Interviewer: The target is a bacterial toxin of the BrnT family, with this sequence: MVDLNQMTGFDWDPGNSRKSTDKHGISQAEAEQVFFNDPLIVADDVKHSTAEPRFNALGKTSEGRLLHVTFTLRQSSTLIRVISARAMNRKERTLYEKA

The starting binder is a nanobody: EVQLVESGGGLVQAGGSLRLSCAASGFTFVLFEMGWYRQAPGKQRVVVASIMMFGGTKYANSVKGRFTISRDNAKNTVYLQMNSLKPEDTAVYYCARIALGPDGIEYSWGQGTQVTVSS

This is the structural model for those sequences.
């Protein structure tokens, strides 16, 4: 039951806090920056997840690193929970640079 | 089924103001970049303003300082406040959702609302 102020931050806990760092070398700060830098392009949820919808985003860090971030929403859609973050592959970079 | 419904257009004298609204449904509104585009007769549809998830905005040079885009995520609505209107702002104004589709950037469009600025 939250309005415009629903998006207040990010949800990190031990379940996700090291996953992208350990697997892809991408810090929490880098993953968060994607959501604040232009352009940021979010994929439509065509699967219509039932329990916890997952979304994909293409964006960049403040230093220009091009990332693909998988995320969900928590606390009644007030927090972004990053599931994984990785560098964009070649197809993704091509699509993103045309944005 | 993305649906975007614009309203607020009309006839206004130069120097006047209008506020456009776009009611959105069928998607998780808060997550997507939204924009206003316009199309004058015989011309291509061009961007006027856009707004990102956390409120970052972009404006066409021709409207900076005169137009303000905003969003109300509780109402699933995006707005365009248009001040100091000029005859060259005359166009059909379209609300857009900008998303990543399977083959690249995908735009979803409303039906448009006419804005006519008389001299």
């Amino acid at each position: 039951m939250v309005d415009l102020n629903q998006m207040t931050g990010f949800d990190w806990d031990p379940g996700n806090s090291r996953k992208s760092t350990d697997k892809h070398g991408i810090s929490q700060a880098e993953a968060e920056q994607v959501f604040f830098n232009d352009p940021l392009i979010v994929a439509d949820d065509v699967k219509h997840s039932t329990a916890e919808p997952r979304f994909n985003a293409l964006g960049k860090t403040s230093e220009g690193r091009l990332l693909h971030v998988t995320f969900t929403l928590r606390q009644s859609s007030t927090l972004i929970r990053v599931i994984s973050a990785r560098a964009m592959n070649r197809k993704e970079r091509t699509l993103y640079e045309k944005a | 089924e993305v649906q975007l419904v614009e309203s607020g257009g009309g006839l206004v004298q130069a120097g006047g103001s209008l506020r456009l609204s776009c009611a959105a449904s069928g998607f998780t509104f808060v997550l997507f970049e939204m924009g206003w585009y316009r199309q004058a007769p015989g011309k291509q549809r061009v961007v006027v303003a856009s707004i990102m998830m956390f409120g970052g905005t972009k404006y066409a040079n021709s409207v900076k300082g005169r137009f303000t885009i905003s969003r109300d995520n509780a109402k699933n609505t995006v707005y365009l406040q248009m001040n100091s209107l000029k005859p060259e702002d005359t166009a059909v104004y379209y609300c857009a959702r900008i998303a990543l589709g399977p083959d690249g950037i995908e735009y979803s469009w409303g039906q448009g609302t006419q804005v006519t600025v008389s001299s």

Where does it sit on the toxin?

Designer: On a largely hydrophobic surface that includes the target's helical Phe35 and Phe36, strand residues such as Phe55 and Phe71, and a loop carrying the acidic Asp38 and Asp44. Numbering is sequential along each chain and follows no antibody scheme. Every structure here, and every gain, loss or neutral effect, is computed rather than measured. Each round edits the best design so far, called the reference.

Interviewer: Where does A99I fall: stronger binder, weaker binder, or no change?

Designer: Weaker binder, by prediction. The binder's Ala99, in CDR3, only grazes target Ile41 and Val42, and isoleucine does no more, while binder Met52 loses contact with target Asp38. The added bulk may shift the fit.

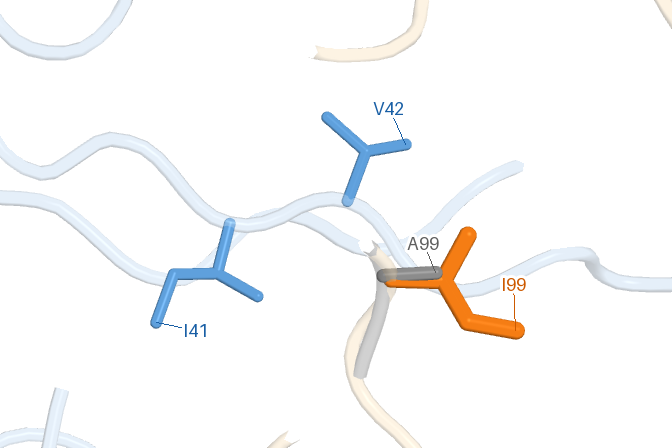
A99I is shown beside target Ile41 and Val42, with the old side chain gray, the new one orange and target residues blue. Only one of the repeated predictions is pictured each time, with dashes for its possible hydrogen bonds; the discussion ignores those that don't recur across predictions.

Interviewer: Would T28M with L100V help or hurt?

Designer: It's predicted to hurt badly. Binder Thr28 in CDR1 only skims the target, whereas Leu100 in CDR3 nestles among target Ile41, Ala43, Leu58 and Leu95 and forms a backbone hydrogen bond with Val42. Shortening that leucine is the likelier cause, but the edits come together and the variant cannot be placed reliably.

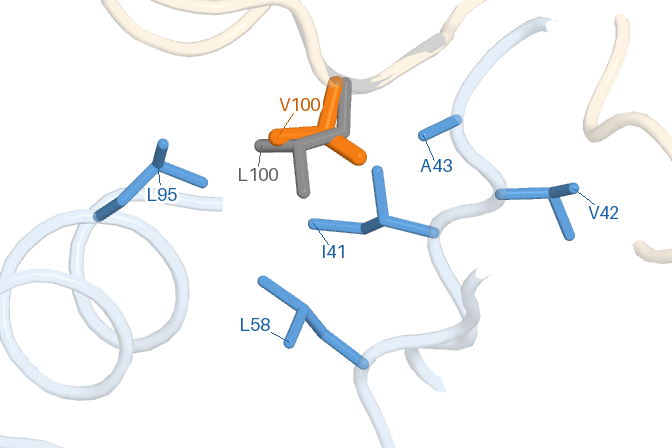
L100V is shown with target Ile41, Val42, Ala43, Leu58 and Leu95.

Interviewer: Is G56I affinity-enhancing, affinity-reducing, or neutral?

Designer: Affinity-enhancing, as modelled. The CDR2 glycine has no steady contact, while isoleucine rests against target Phe36, probably covering exposed aromatic surface. G56I joins the reference.

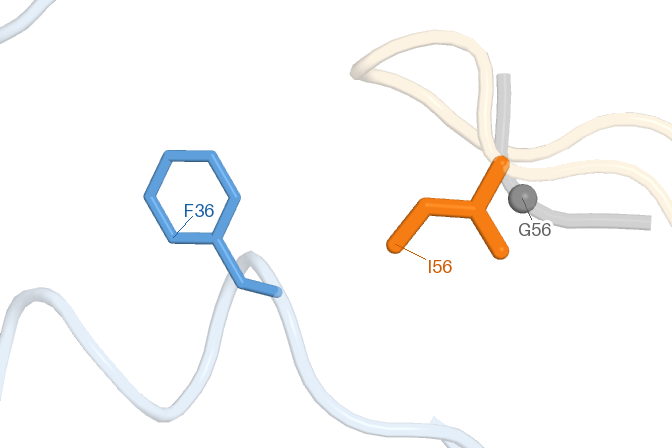
G56I is shown beside target Phe36.

Interviewer: How should L31V rank against that reference?

Designer: Above it in predicted binding, so it is kept too. This CDR1 valine retains leucine's contacts with target Phe55, Phe71 and Leu73 and adds Val42. Binder Met53 also reaches target Ile80, and binder Leu100 gains a backbone hydrogen bond with target Asp44. The shorter side chain may let the nanobody settle closer.

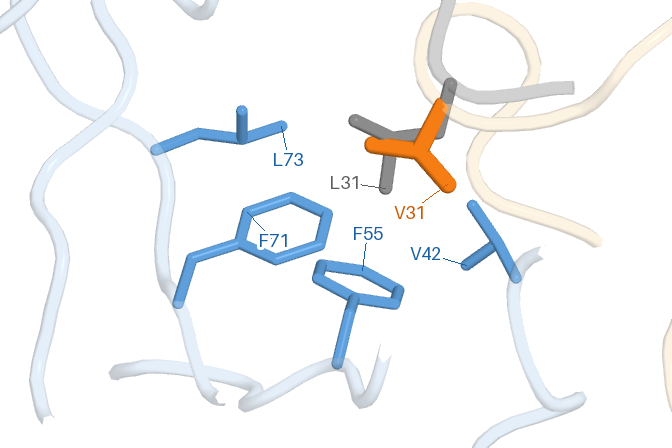
L31V is shown with target Val42, Phe55, Phe71 and Leu73.

Interviewer: What happens when the binder carries D103I?

Designer: Binding is expected to stay level. Either side chain at this CDR3 position merely brushes target Leu95. A backbone hydrogen bond appears between binder Asn73 and target Asn5 without evident benefit. Neutral edits are not carried forward.

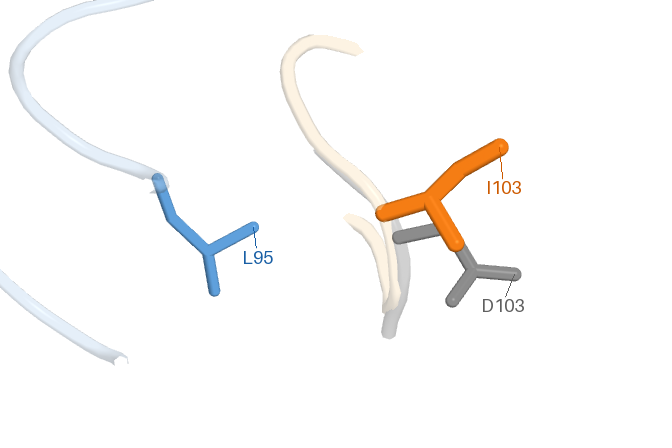
D103I is shown beside target Leu95.

Interviewer: What consequence does V30S have?

Designer: None is predicted. Binder Val30 in CDR1 leans on target Met7, while serine only skims Met7, Leu73 and Ser77. Binder Val31 also loses target Val42, so these contacts seem dispensable.

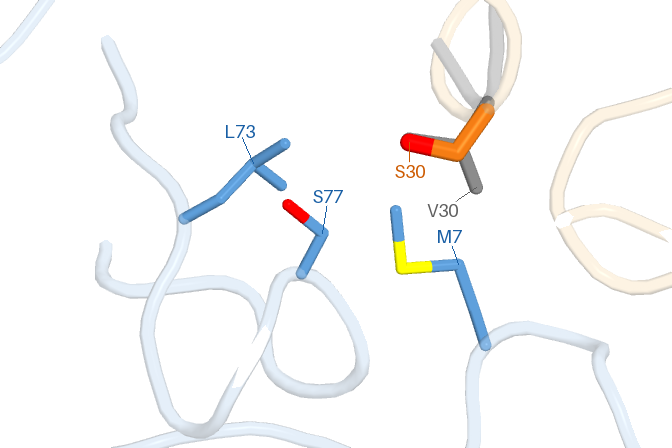
V30S is shown with target Met7, Leu73 and Ser77.

Interviewer: Does G104L give a stronger binder, a weaker one, or no change?

Designer: No change, as computed. Like glycine, leucine here in CDR3 hardly reaches target Leu95. Binder Pro102 and Asp103 gain polar contacts with target Lys91, and binder Ile105 meets target Lys98, but the backbone bond to target Asp44 goes. These shifts may cancel.

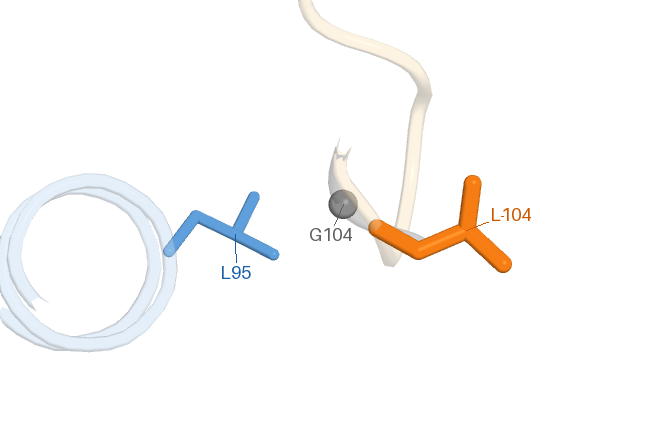
G104L is shown beside target Leu95.

Interviewer: Would V30K with V31L help or hurt how the binder sticks?

Designer: It's predicted to hurt. Lysine keeps the contact with target Met7 and hydrogen-bonds to the backbone of target Ser77. Leucine loses target Val42, and contacts with target Phe10, Ile80 and the Asp44 backbone are lost elsewhere. Undoing L31V plausibly explains the drop, though lysine's share is unknown.

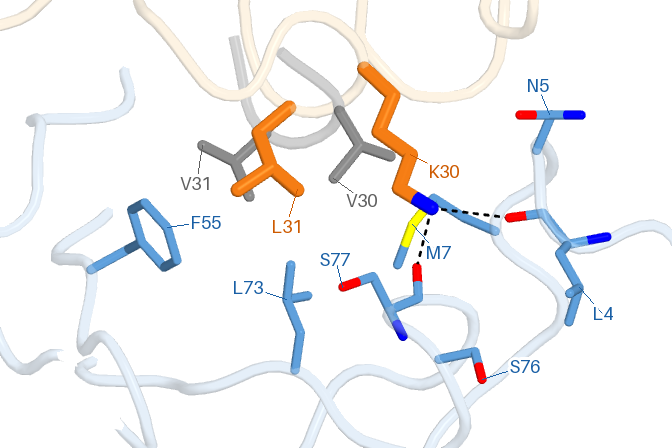
V30K and V31L are shown with target residues including Met7, Phe55, Leu73 and Ser77.

Interviewer: How would you classify T28Q with D103K?

Designer: Neutral for predicted affinity. Glutamine lies against target Phe55, as threonine does in the reference, and lysine, despite reversing the charge, still just grazes target Leu95.

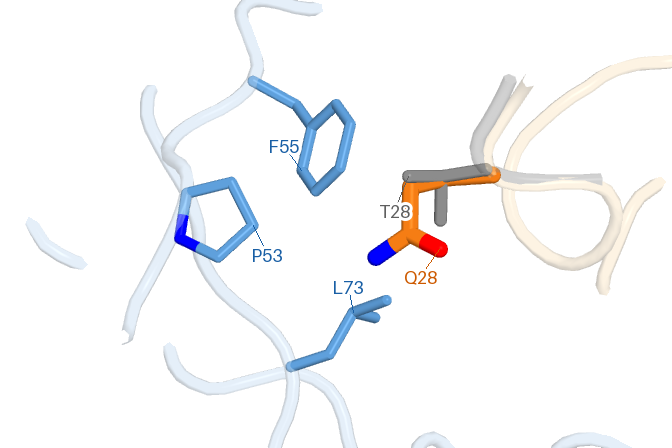
T28Q is shown with target Pro53, Phe55 and Leu73.

Interviewer: Where should I98L rank?

Designer: Level with the reference, by prediction. Binder Ile98 in CDR3 has no steady partner. Leucine reaches target Ile41, but that hydrophobic contact apparently adds little.

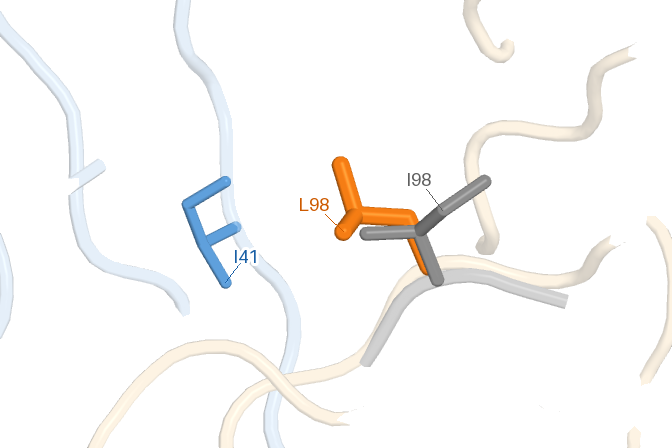
I98L is shown beside target Ile41.

Interviewer: What happens with A99Q and I105V together?

Designer: Modelled binding stays level. Glutamine remains marginal to target Ile41 and Val42, and valine, also in CDR3, keeps isoleucine's contacts with the target's Ile41 and Ala99. The backbone bond to target Asp44 is lost at no apparent cost. The contacts don't settle why binder position 99 tolerates glutamine here but not isoleucine earlier.

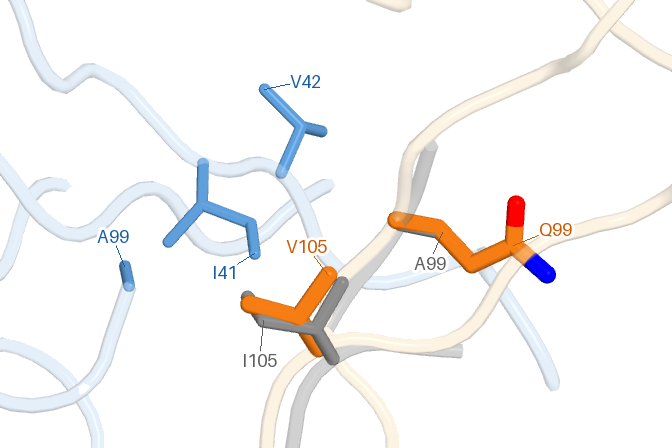
A99Q and I105V are shown with the target's Ile41, Val42 and Ala99.

Interviewer: What does F54W do to binding?

Designer: It is predicted to become weaker. Binder Phe54 in CDR2 sits among target Met7, Phe10, Phe35, Phe36 and Ile80. Tryptophan keeps these, adds target Thr8 and Gly9, and hydrogen-bonds to the Phe35 backbone. The contacts don't explain the loss, though the larger ring may crowd the pocket.

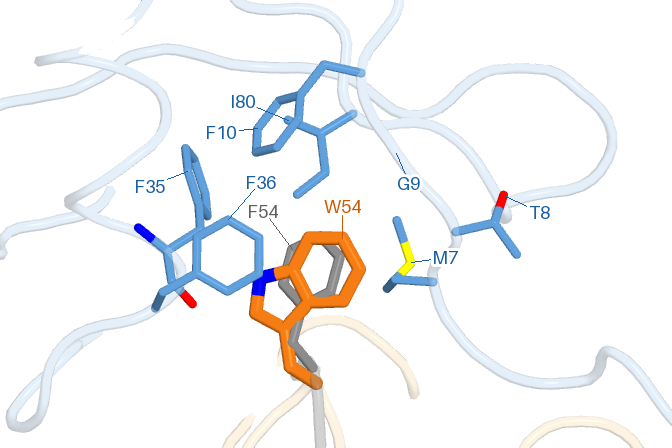
F54W is shown with target residues including Met7, Phe10, Phe35, Phe36 and Ile80.

Interviewer: And D103F: stronger, weaker, or no change?

Designer: No change is expected. The aromatic ring engages target Leu95 no more than aspartate does, so it probably buries little surface.

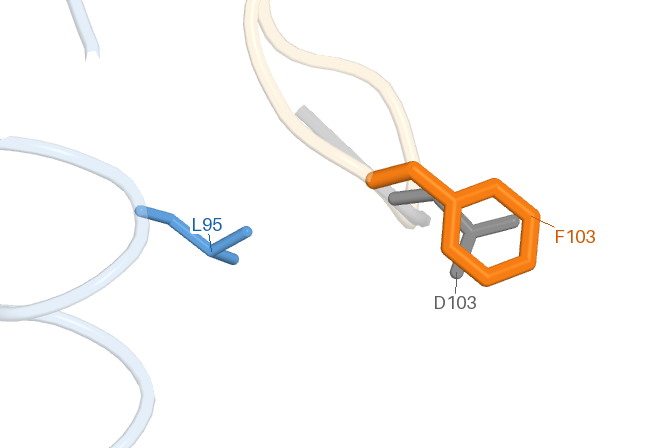
D103F is shown beside target Leu95.

Interviewer: Would F54H help or hurt?

Designer: It's predicted to hurt. Histidine keeps target Phe35 and Phe36, meets Leu40 and hydrogen-bonds to the Asn37 backbone, but gives up Met7, Phe10 and Ile80. Binder Ile56 also loses target Phe36. A smaller, more polar ring seems to fill this hydrophobic pocket poorly.

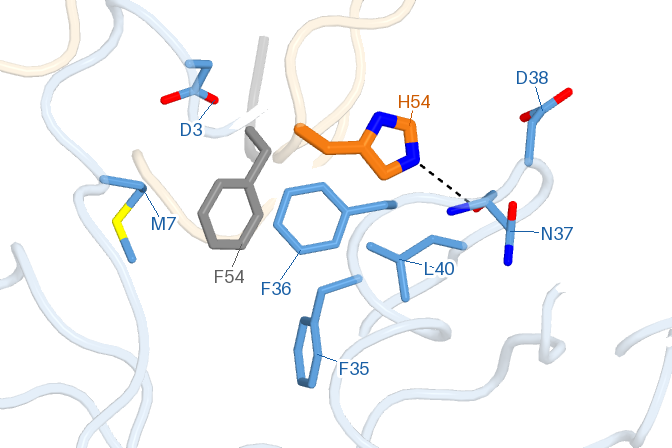
F54H is shown with target residues including Met7, Phe35, Phe36, Asn37 and Leu40.

Interviewer: Does D103N enhance affinity, reduce it, or leave it alone?

Designer: It's computed to be neutral. Asparagine removes the charge while keeping a similar shape and the same glancing contact with target Leu95.

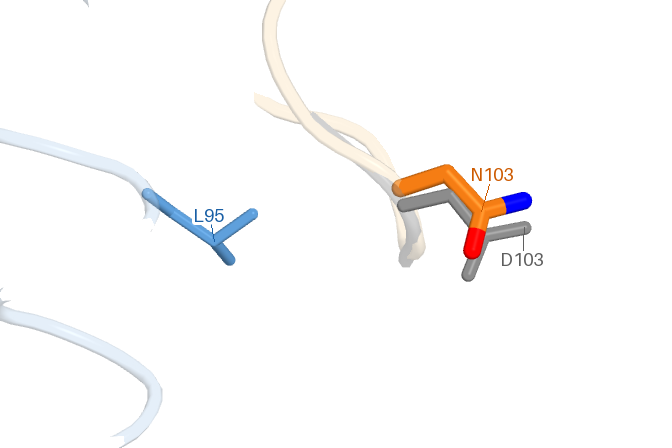
D103N is shown beside target Leu95.

Interviewer: How does D103L rank?

Designer: Level with the reference in predicted binding. Leucine, too, only brushes target Leu95, suggesting that this position lies at the rim, where its chemistry matters little.

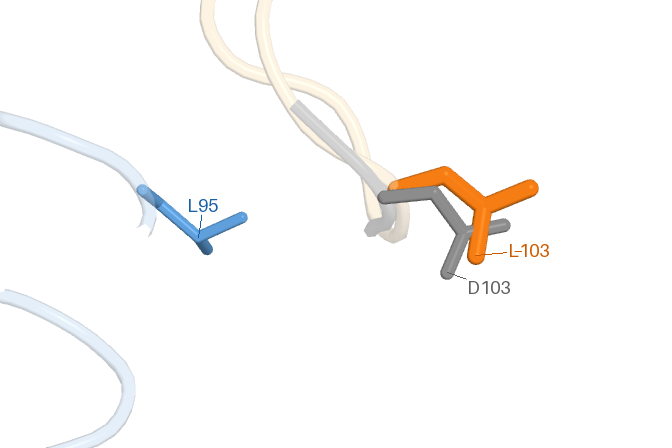
D103L is shown beside target Leu95.

Interviewer: What happens when the binder carries M52R and I98Y?

Designer: Binding is predicted to improve, and both edits enter the reference. In CDR2, methionine simply rests against target Asp38 and Leu40. Arginine keeps the Leu40 contact, forms a salt bridge with Asp38 and hydrogen-bonds to the backbones of target Phe35, Phe36 and Asn37. Its positive, donor-rich tip suits an acid flanked by carbonyls.

Tyrosine, unlike isoleucine, lies against the target's Ile41 and Ala99. Elsewhere, binder Ile105 gains target Lys98, while some packing against target Asn5, Asp38 and Ile80 is lost. Neither edit is tested alone, so the credit belongs to the pair.

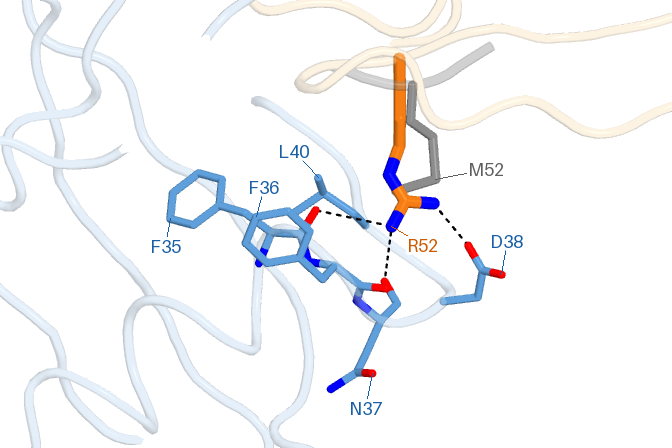
M52R is shown with target Phe35, Phe36, Asn37, Asp38 and Leu40.

Interviewer: What consequence does M53W have?

Designer: Modelled binding becomes weaker. Binder Met53 in CDR2 touches target Met7 and Phe35, and tryptophan trades Met7 for Leu40, Phe71 and Ile80. Binder Phe54 loses target Phe35, and binder Ile105 loses target Lys98. The rigid ring may displace its neighbour where flexible methionine fits.

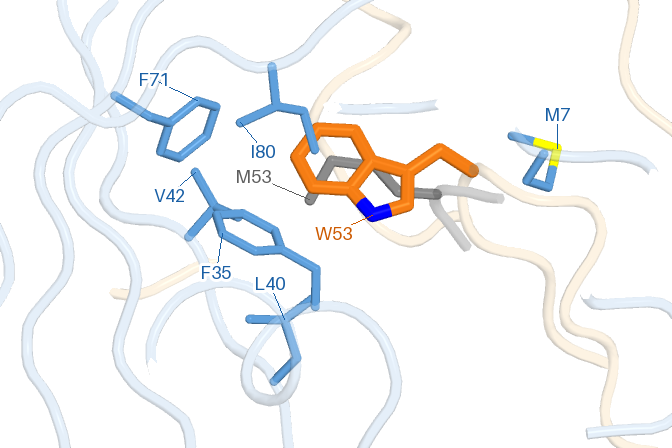
M53W is shown with target Met7, Phe35, Leu40, Val42, Phe71 and Ile80.

Interviewer: Where does V30P with L100F fall: stronger, weaker, or no change?

Designer: No change, by prediction. Proline touches target Ser77 instead of Met7, and binder Val31 loses target Val42. Phenylalanine preserves leucine's contacts and backbone bonds and also rests against Val42, so this site seems to accept a larger hydrophobic group.

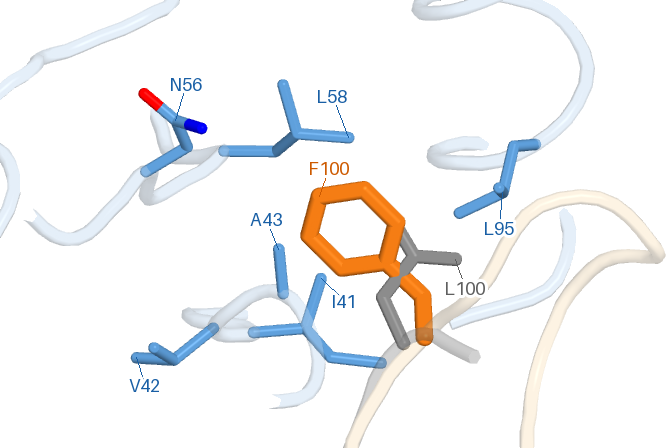
L100F is shown with target Ile41, Val42, Ala43, Asn56, Leu58 and Leu95.

Interviewer: Which design ranks best overall?

Designer: The one carrying L31V, M52R, G56I and I98Y. Its predicted binding is far better than the start's, and its interface is modelled with confidence. Its sequence is: EVQLVESGGGLVQAGGSLRLSCAASGFTFVVFEMGWYRQAPGKQRVVVASIRMFGITKYANSVKGRFTISRDNAKNTVYLQMNSLKPEDTAVYYCARYALGPDGIEYSWGQGTQVTVSS

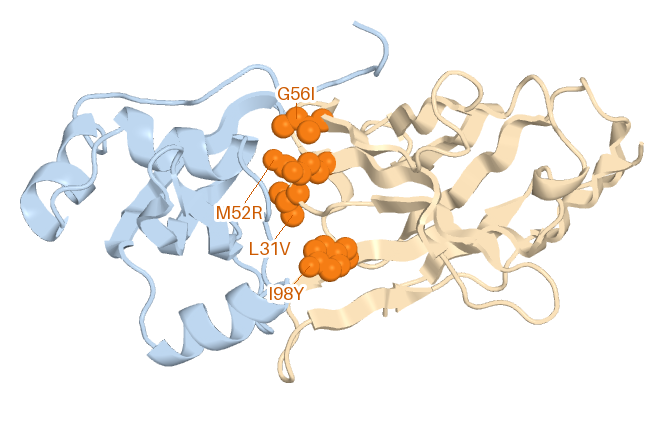
The whole final complex is shown with the target pale blue, the binder pale orange and side chains that differ from the start as orange spheres.

Interviewer: What does this target want from a binder?

Designer: The predictions favor well-sized hydrophobic side chains on the binder: valine over leucine at 31, methionine over tryptophan at 53, phenylalanine at 54, and isoleucine at 56 to cover target Phe36. Binder position 100 appears to suit leucine or phenylalanine, with its backbone paired to the target's loop. The predictions also favor Arg52 together with Tyr98, in a binder whose Lys58 and Arg97 form salt bridges with target Asp38 and Asp44, respectively.

Binder positions 103 and 104 tolerate the substitutions tried without gain, as does 30 with serine. The predictions argue against tryptophan or histidine at 54, isoleucine at 99 and, less certainly, valine at 100. Extra contacts from a bigger side chain are no guarantee of a better fit.